# Editing a nanobody against an EthD domain-containing protein

The target is an EthD domain-containing protein from Eurotiomycetes.

Target sequence: MVYRAVVMYPNEPDTTFDEAYYKEHHMALVEQIWGKYGIKGWSIQKYTNAMDGSPSKYLIACTLEWESAESLQNAVKDPETPKIFEDIPKFTNKQPITLAGDSI

Starting nanobody, numbered sequentially along the chain: QVQLVESGGGLVQAGGSLRLSCAASGSIYNILSMGWYRQAPGKQRELVAAIYWIGLPKYADSVKGRFTISRGNAKNTVYLQMNSLSVEDTAVYYCAARAYGKYGNPGKSEGKTYWGQGTQVTVSS

All structures here are models, and the binding effects estimated from them have not been tested by experiment.

## p.Gly101Asp + p.Thr113Asp

With p.Gly101Asp + p.Thr113Asp, predicted binding is greatly reduced. Both edits lie in the binder's CDR3 loop, where Gly101 only grazes target Asn93 and Thr113 has no stable partner. The mutant cannot be placed on the target with confidence. Added negative charge or lost glycine flexibility could be responsible, but the sparse contacts do not settle it. The starting design remains the parent sequence, on which the next mutant is built.

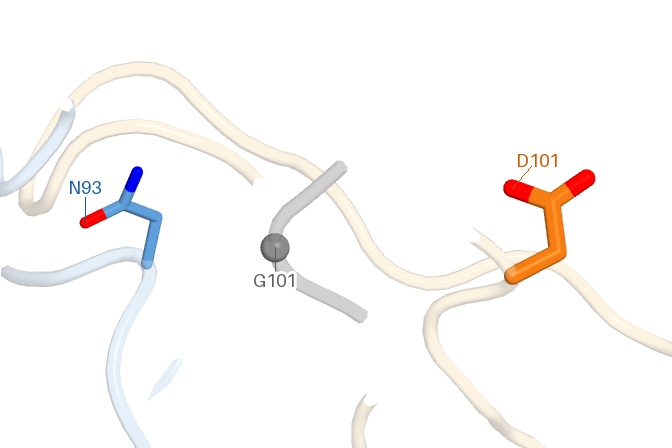
Binder edit p.Gly101Asp, overlaid on the earlier pose beside target Asn93, with the old side chain gray, the new one orange and the target blue. Throughout, dashed lines are the polar contacts of just the one model drawn; the discussion ignores those that don't recur across predictions.

## p.Leu32Phe + p.Lys108Trp

The pair p.Leu32Phe + p.Lys108Trp is computed to be strongly unfavorable and is dropped. In the parent sequence, CDR1 Leu32 rests against Phe85 and Glu86 on a target helix, while CDR3 Lys108 just reaches target Pro89. Both edits introduce bulky rings, and no reliable binding arrangement emerges. Crowding at position 32 is plausible, although the tryptophan may also contribute.

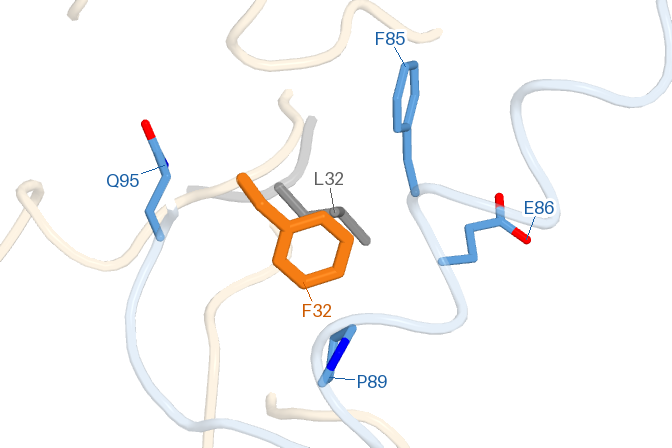
Binder edit p.Leu32Phe with target Phe85, Glu86, Pro89 and Gln95.

## p.Trp53Asn + p.Tyr100Glu

Combining p.Trp53Asn + p.Tyr100Glu is predicted to be severely damaging. CDR2 Trp53 normally covers target Phe85, Ile88, Gln95 and Pro96, and CDR3 Tyr100 lies against target Ile88, Pro89 and Lys94. Smaller polar or charged side chains probably cannot replace these broad rings on a largely nonpolar patch. The mutant's placement becomes uncertain, and the parent sequence stands.

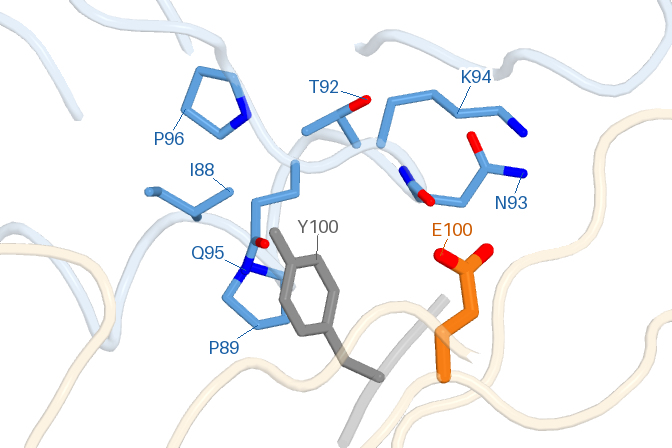
Binder edit p.Tyr100Glu, overlaid on the earlier pose, among target Ile88, Pro89, Lys94 and their neighbors.

## p.Arg98Lys + p.Tyr100Phe

Predicted binding is improved by p.Arg98Lys + p.Tyr100Phe, both in CDR3. Arg98 forms a salt bridge with target Glu86, whereas Lys98 has no lasting contact in this model. Phe100 keeps the tyrosine's contacts with target Ile88, Pro89 and Lys94 and adds Asn93 and Gln95, perhaps because the ring sits more snugly without its hydroxyl.

Elsewhere, binder Asn30 moves its hydrogen bond from the target backbone at Asn93 to that at Gln95. Binder Trp53 gains a hydrogen bond to the backbone of target Pro96, and binder Lys58 meets target Pro82. In exchange, binder Tyr29 loses its hydrogen bond to target Lys94, and binder Leu32 loses touch with target Glu86. Neither edit can be credited alone, and both enter the parent sequence.

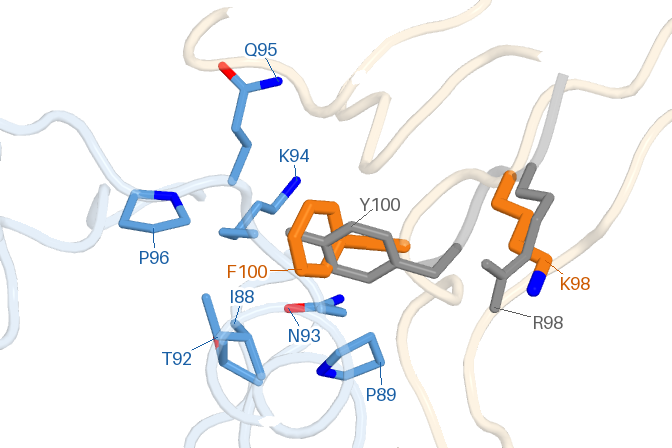
Binder edits p.Arg98Lys + p.Tyr100Phe with target Ile88, Pro89 and the loop from Thr92 to Pro96.

## p.Tyr52Phe

The edit p.Tyr52Phe leaves predicted binding essentially unchanged. This CDR2 ring still lies across target Pro82, Phe85 and Glu86, but without a hydroxyl it cannot hydrogen-bond to Glu86. Binder Asn30 also loses its contact with target Lys94 and its bond to the Gln95 backbone, and binder Leu32 parts from target Phe85. The hydroxyl appears dispensable, but with nothing gained, Tyr52 stays.

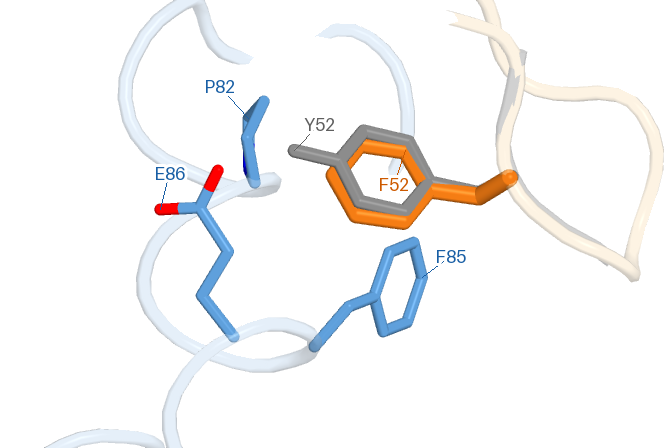
Binder edit p.Tyr52Phe against target Pro82, Phe85 and Glu86.

## p.Tyr52Leu + p.Ile54Gln

The mutant p.Tyr52Leu + p.Ile54Gln is far inferior by the score. Both original CDR2 residues touch target Phe85, and Tyr52 also engages target Pro82 and Glu86. Removing a ring while making its neighbor polar may strip too much nonpolar cover from Phe85. No dependable complex is available to check this, and neither edit is kept.

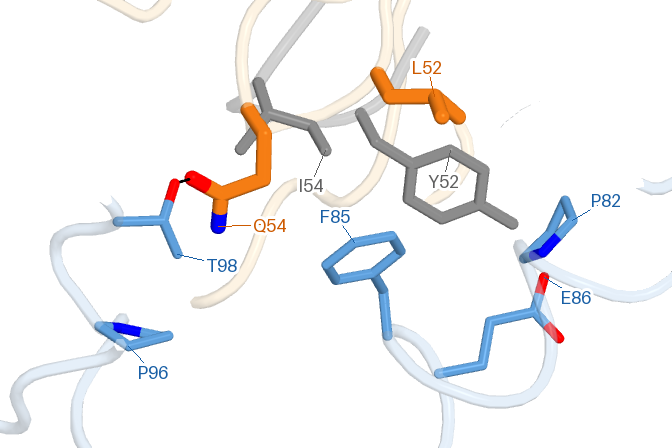
Binder edits p.Tyr52Leu + p.Ile54Gln with target Pro82, Phe85, Glu86, Pro96 and Thr98.

## p.Tyr52Ile + p.Gly104Thr

Predicted binding is reduced with p.Tyr52Ile + p.Gly104Thr, so the pair is discarded. Binder Ile52 still reaches target Pro82, Phe85 and Glu86, without the hydrogen bond, and CDR3 position 104 has no stable contact before or after. Binder Pro106 picks up target Phe91, while binder Asn30 and Leu32 lose the same contacts as with p.Tyr52Phe. Since those losses are tolerated there, the cost may come from isoleucine's branched shape or from restricting the loop at Gly104.

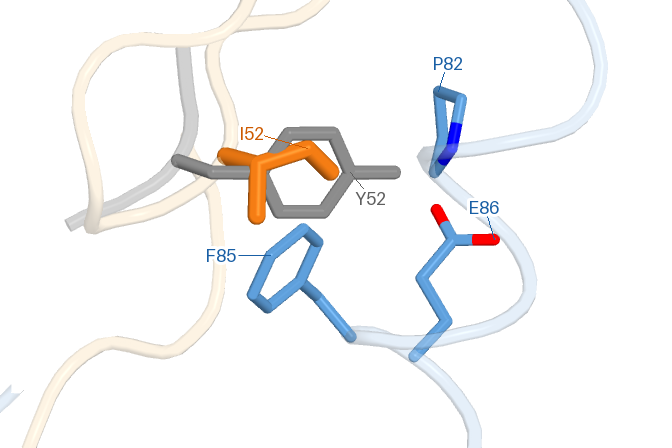
Binder edit p.Tyr52Ile beside target Pro82, Phe85 and Glu86.

## p.Ile54Val

Trimming a CDR2 side chain with p.Ile54Val is predicted to be tolerated, with no clear gain. Valine is one carbon smaller but still branched and nonpolar, and it preserves the contact with target Phe85. The extra carbon seems to contribute little. The parent sequence keeps Ile54.

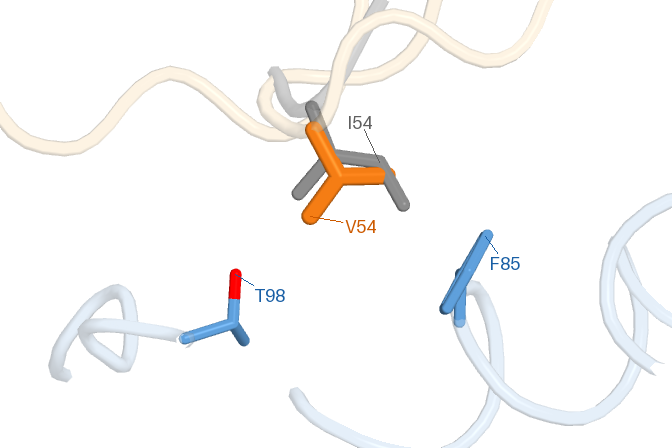
Binder edit p.Ile54Val near target Phe85 and Thr98.

## p.Trp53Tyr

By the score, p.Trp53Tyr is about level with the parent sequence. Tyrosine covers the same target residues, Phe85, Ile88, Gln95 and Pro96, although the hydrogen bond to the Pro96 backbone disappears. So does a salt bridge between binder Lys58 and target Glu86. Aromatic coverage therefore seems to matter more here than either polar link. Trp53 is retained.

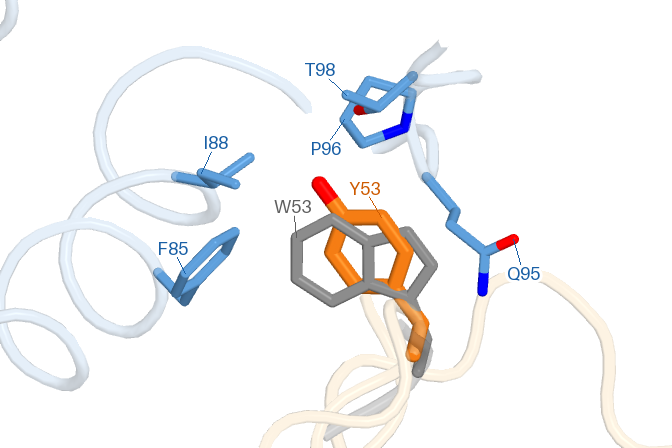
Binder edit p.Trp53Tyr among target Phe85, Ile88, Gln95 and Pro96.

## p.Lys58Ala + p.Tyr103Lys

Predicted binding is about unchanged after p.Lys58Ala + p.Tyr103Lys. In CDR2, Ala58 gives up the salt bridge to target Glu86 and most of the contact with Pro82. In CDR3, Tyr103 rests on target Thr16, whereas Lys103 only skims Thr16 and Asn93. Binder Asn30 loses its bond to the target Gln95 backbone. New contacts may compensate, as binder Lys98 pairs with target Glu86 and binder Leu56 meets target Val76. The pair is not adopted.

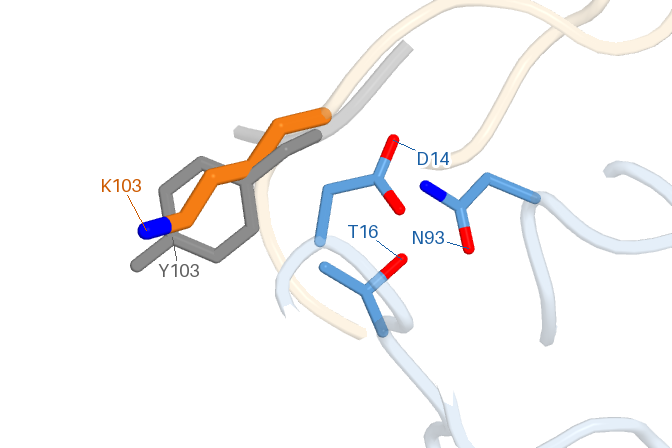
Binder edit p.Tyr103Lys near target Asp14, Thr16 and Asn93.

## p.Leu32Ser + p.Gly104Asn

Together, p.Leu32Ser + p.Gly104Asn are computed to be highly unfavorable. Binder Leu32 contacts target Phe85, while binder Gly104 has no regular partner. A small polar serine would plausibly leave a gap beside the target ring, though a changed CDR3 shape could matter too. The mutant has no trustworthy bound position and is set aside.

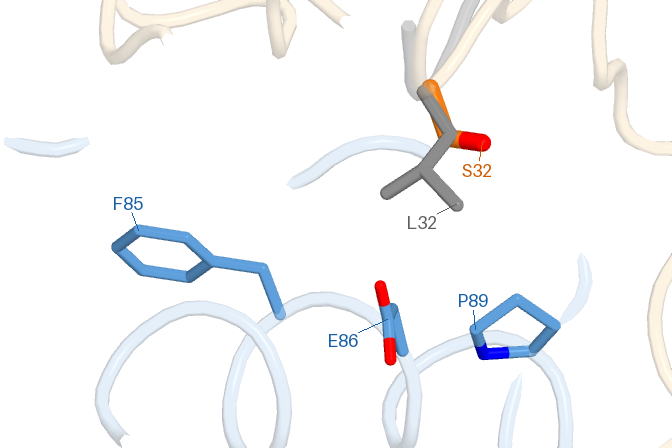
Binder edit p.Leu32Ser with target Phe85, Glu86 and Pro89.

## p.Leu32His + p.Phe100Gln

With p.Leu32His + p.Phe100Gln, predicted binding is sharply reduced. The edits put polar groups where binder Leu32 meets target Phe85 and where binder Phe100 spans target Ile88, Pro89 and Asn93 to Gln95. Burying such groups is costly unless they find hydrogen-bond partners, which may explain why no convincing complex is modeled. The parent sequence stays as it is.

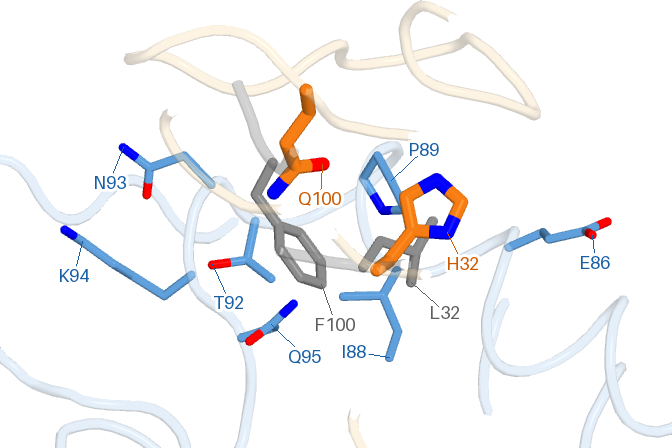
Binder edits p.Leu32His + p.Phe100Gln with target Glu86, Ile88, Pro89 and Thr92 to Gln95.

## p.Tyr29Ser

The single edit p.Tyr29Ser is predicted to be advantageous. CDR1 Tyr29 has already lost its starting hydrogen bond to target Lys94, and serine makes no persistent contact either, so the contacts do not explain the gain. A small polar residue may simply suit this part of the loop better than an unused ring. Ser29 joins the parent sequence.

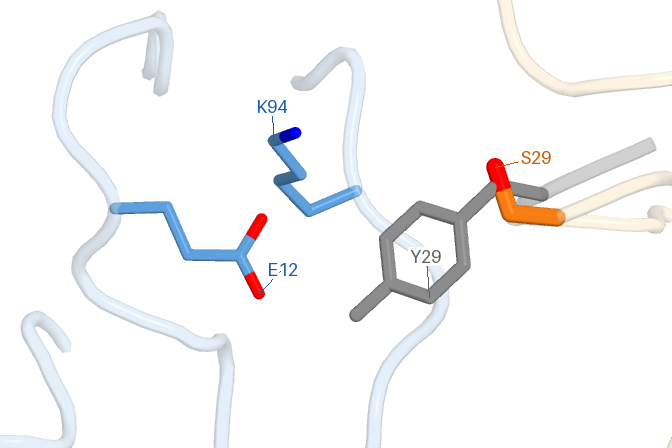
Binder edit p.Tyr29Ser with target Glu12 and Lys94.

## p.Ala99Gly + p.Tyr103Lys

The CDR3 mutant p.Ala99Gly + p.Tyr103Lys is superior by the score. Position 99 has no stable target contact in either form. Tyr103, which in the current parent sequence lies against target Lys90 and Phe91, gives way to a lysine resting on target Thr16. Its positive charge may suit the nearby target Asp14, although no salt bridge is seen, and glycine may help the loop adjust. The same lysine brings no net gain alongside p.Lys58Ala, so it cannot take the credit alone. Both edits are carried forward.

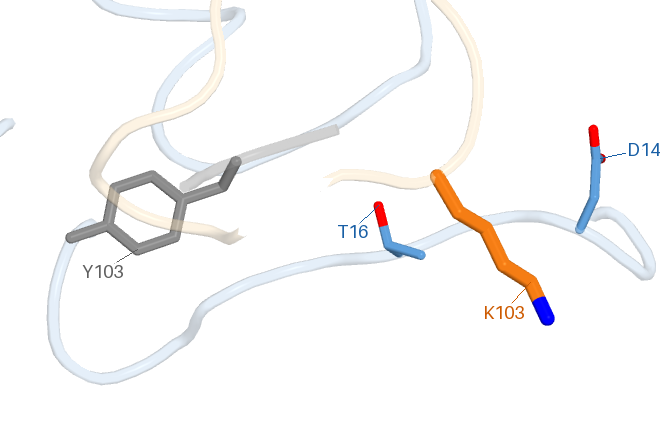
Binder edit p.Tyr103Lys near target Asp14 and Thr16, with the old binder overlaid on the new pose.

## p.Tyr52Phe + p.Gly99Thr

The combination p.Tyr52Phe + p.Gly99Thr is computed to be roughly neutral. Binder Phe52 again keeps its contacts with target Pro82, Phe85 and Glu86 while giving up the hydrogen bond, and binder Leu32 again parts from target Phe85. Binder Thr99 finds no lasting partner, and the result suggests that glycine is not essential there. Neither edit is taken up.

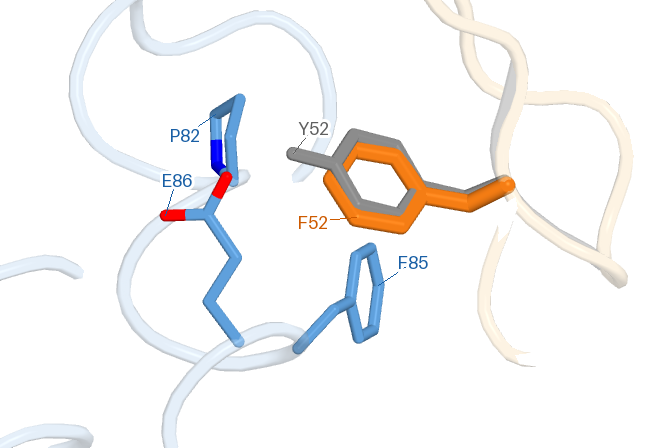
Binder edit p.Tyr52Phe alongside target Pro82, Phe85 and Glu86.

## p.Leu32Tyr

On its own, p.Leu32Tyr is predicted to be severely damaging. Binder Leu32 now nestles among target Phe85, Glu86 and Pro89, but tyrosine retains only Pro89. The neighboring CDR1 hydrogen bonds also vanish: those from Asn30 to the target backbone at Asn93 and Gln95, and that from the Ile31 backbone to target Gln95. The larger ring probably does not fit and displaces this stretch of the loop. Leu32 stays.

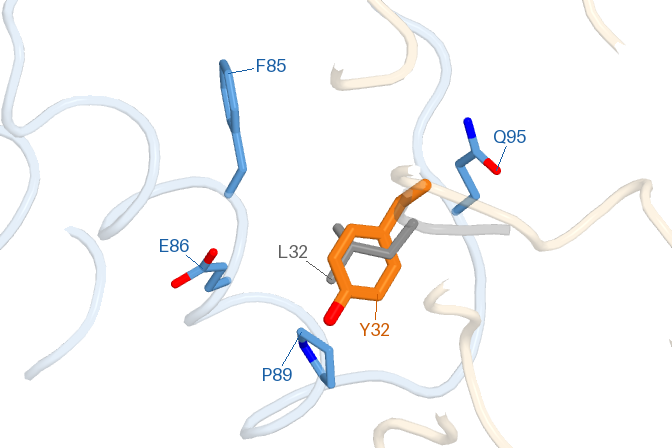
Binder edit p.Leu32Tyr among target Phe85, Glu86, Pro89 and Gln95.

## p.Lys58Ala + p.Gly107Asp

The pair p.Lys58Ala + p.Gly107Asp is computed to be unfavorable and is left behind. Binder Ala58 maintains the contact with target Pro82. CDR3 Gly107 lightly brushes target Tyr21 and Lys90, whereas Asp107 holds no contact, and binder Lys103 comes away from target Thr16. Because Ala58 appears in an earlier neutral mutant, disturbance of CDR3 by the aspartate is the likelier cause, though it is not tested alone.

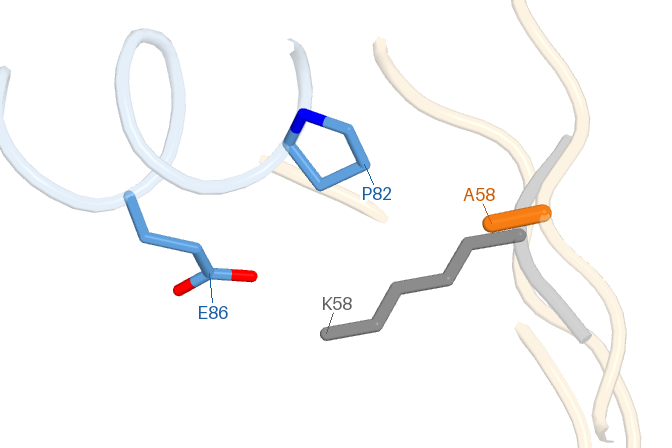
Binder edit p.Lys58Ala beside target Pro82 and Glu86.

## p.Leu32Ile + p.Gly111Arg

Predicted binding is greatly reduced by p.Leu32Ile + p.Gly111Arg. Binder Ile32 touches target Ile88 in place of Phe85, Glu86 and Pro89. CDR3 Arg111 gains a salt bridge to target Glu86 and leans on Pro89, which glycine hardly reaches. However, binder Asn30 loses its bonds to the target backbone at Asn93 and Gln95, and binder Phe100 trades target Ile88 for Thr92. Either isoleucine's earlier branch point or arginine's bulk could be shifting the interface. The new salt bridge does not rescue the pair, which is rejected.

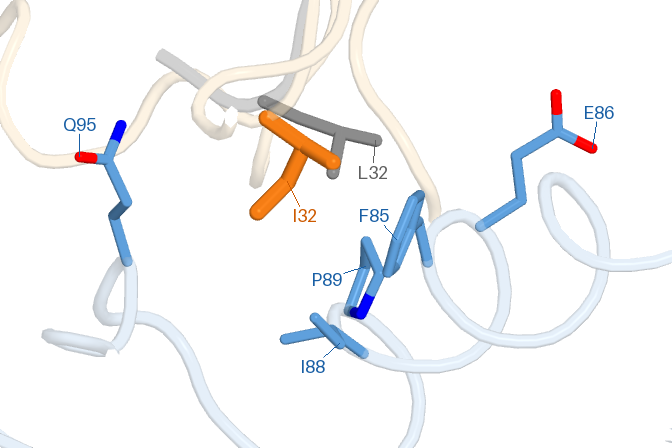
Binder edit p.Leu32Ile with target Phe85, Glu86, Ile88, Pro89 and Gln95.

## p.Pro106Val

The edit p.Pro106Val is predicted to be tolerated, without a clear benefit. CDR3 Pro106 sits against target Asp18, while valine instead meets target Phe91, Thr92 and Asn93. This part of the loop seems able to exchange one set of contacts for another at little cost. Pro106 remains.

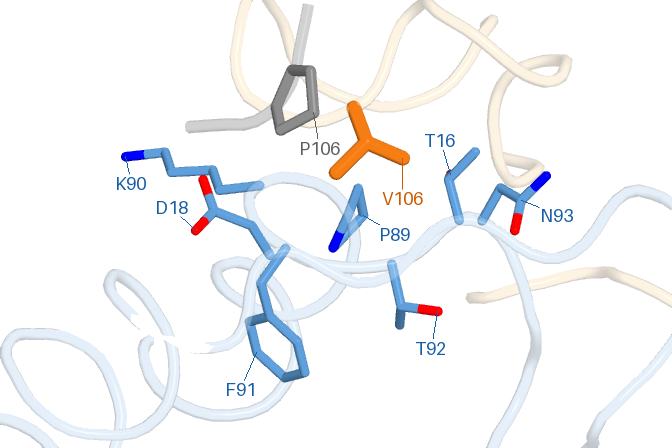
Binder edit p.Pro106Val with target residues including Asp18, Phe91, Thr92 and Asn93.

## The resulting design

The best design overall carries p.Tyr29Ser + p.Arg98Lys + p.Ala99Gly + p.Tyr100Phe + p.Tyr103Lys. Its predicted binding is greatly improved over the start, and its interface is modeled with confidence.

Final sequence: QVQLVESGGGLVQAGGSLRLSCAASGSISNILSMGWYRQAPGKQRELVAAIYWIGLPKYADSVKGRFTISRGNAKNTVYLQMNSLSVEDTAVYYCAAKGFGKKGNPGKSEGKTYWGQGTQVTVSS

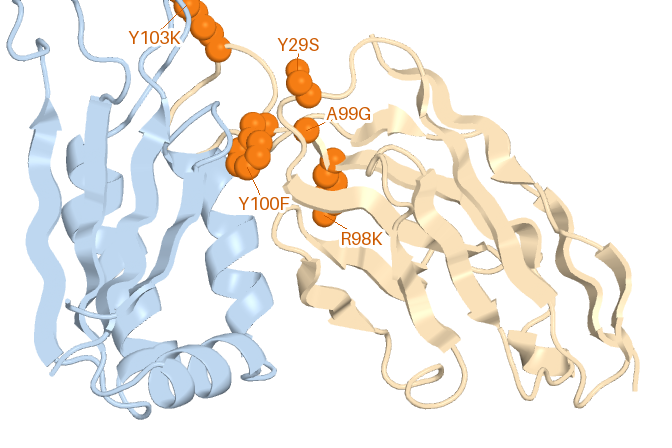
The whole final complex, with the target pale blue, the binder pale orange and side chains that differ from the start as orange spheres.

## What this target wants from a binder

The predictions favor close nonpolar coverage of target Pro82, Phe85, Ile88 and Pro89, together with hydrogen bonds from binder Asn30 and the Ile31 backbone to the target loop at Asn93 and Gln95. Leucine is preferred at binder position 32. Every mutant that replaces it fares far worse, although only tyrosine is tested alone.

Aromatic rings are favored at binder positions 52, 53 and 100: tyrosine or phenylalanine at 52, tryptophan or tyrosine at 53, and phenylalanine, introduced together with Lys98, at 100. Isoleucine or valine at 54 joins binder Leu56 in covering target Phe85. Outside this core, the predictions favor binder Ser29 and the pairing of Gly99 with Lys103, while positions 58, 99 and 106 allow some variation.

The paired edits suggest avoiding polar replacements in the nonpolar core and new acidic residues at the CDR3 positions tried. A salt bridge or hydrogen bond to target Glu86 appears optional, and is not worth pursuing at the expense of the core's fit or CDR1's hold on the target loop.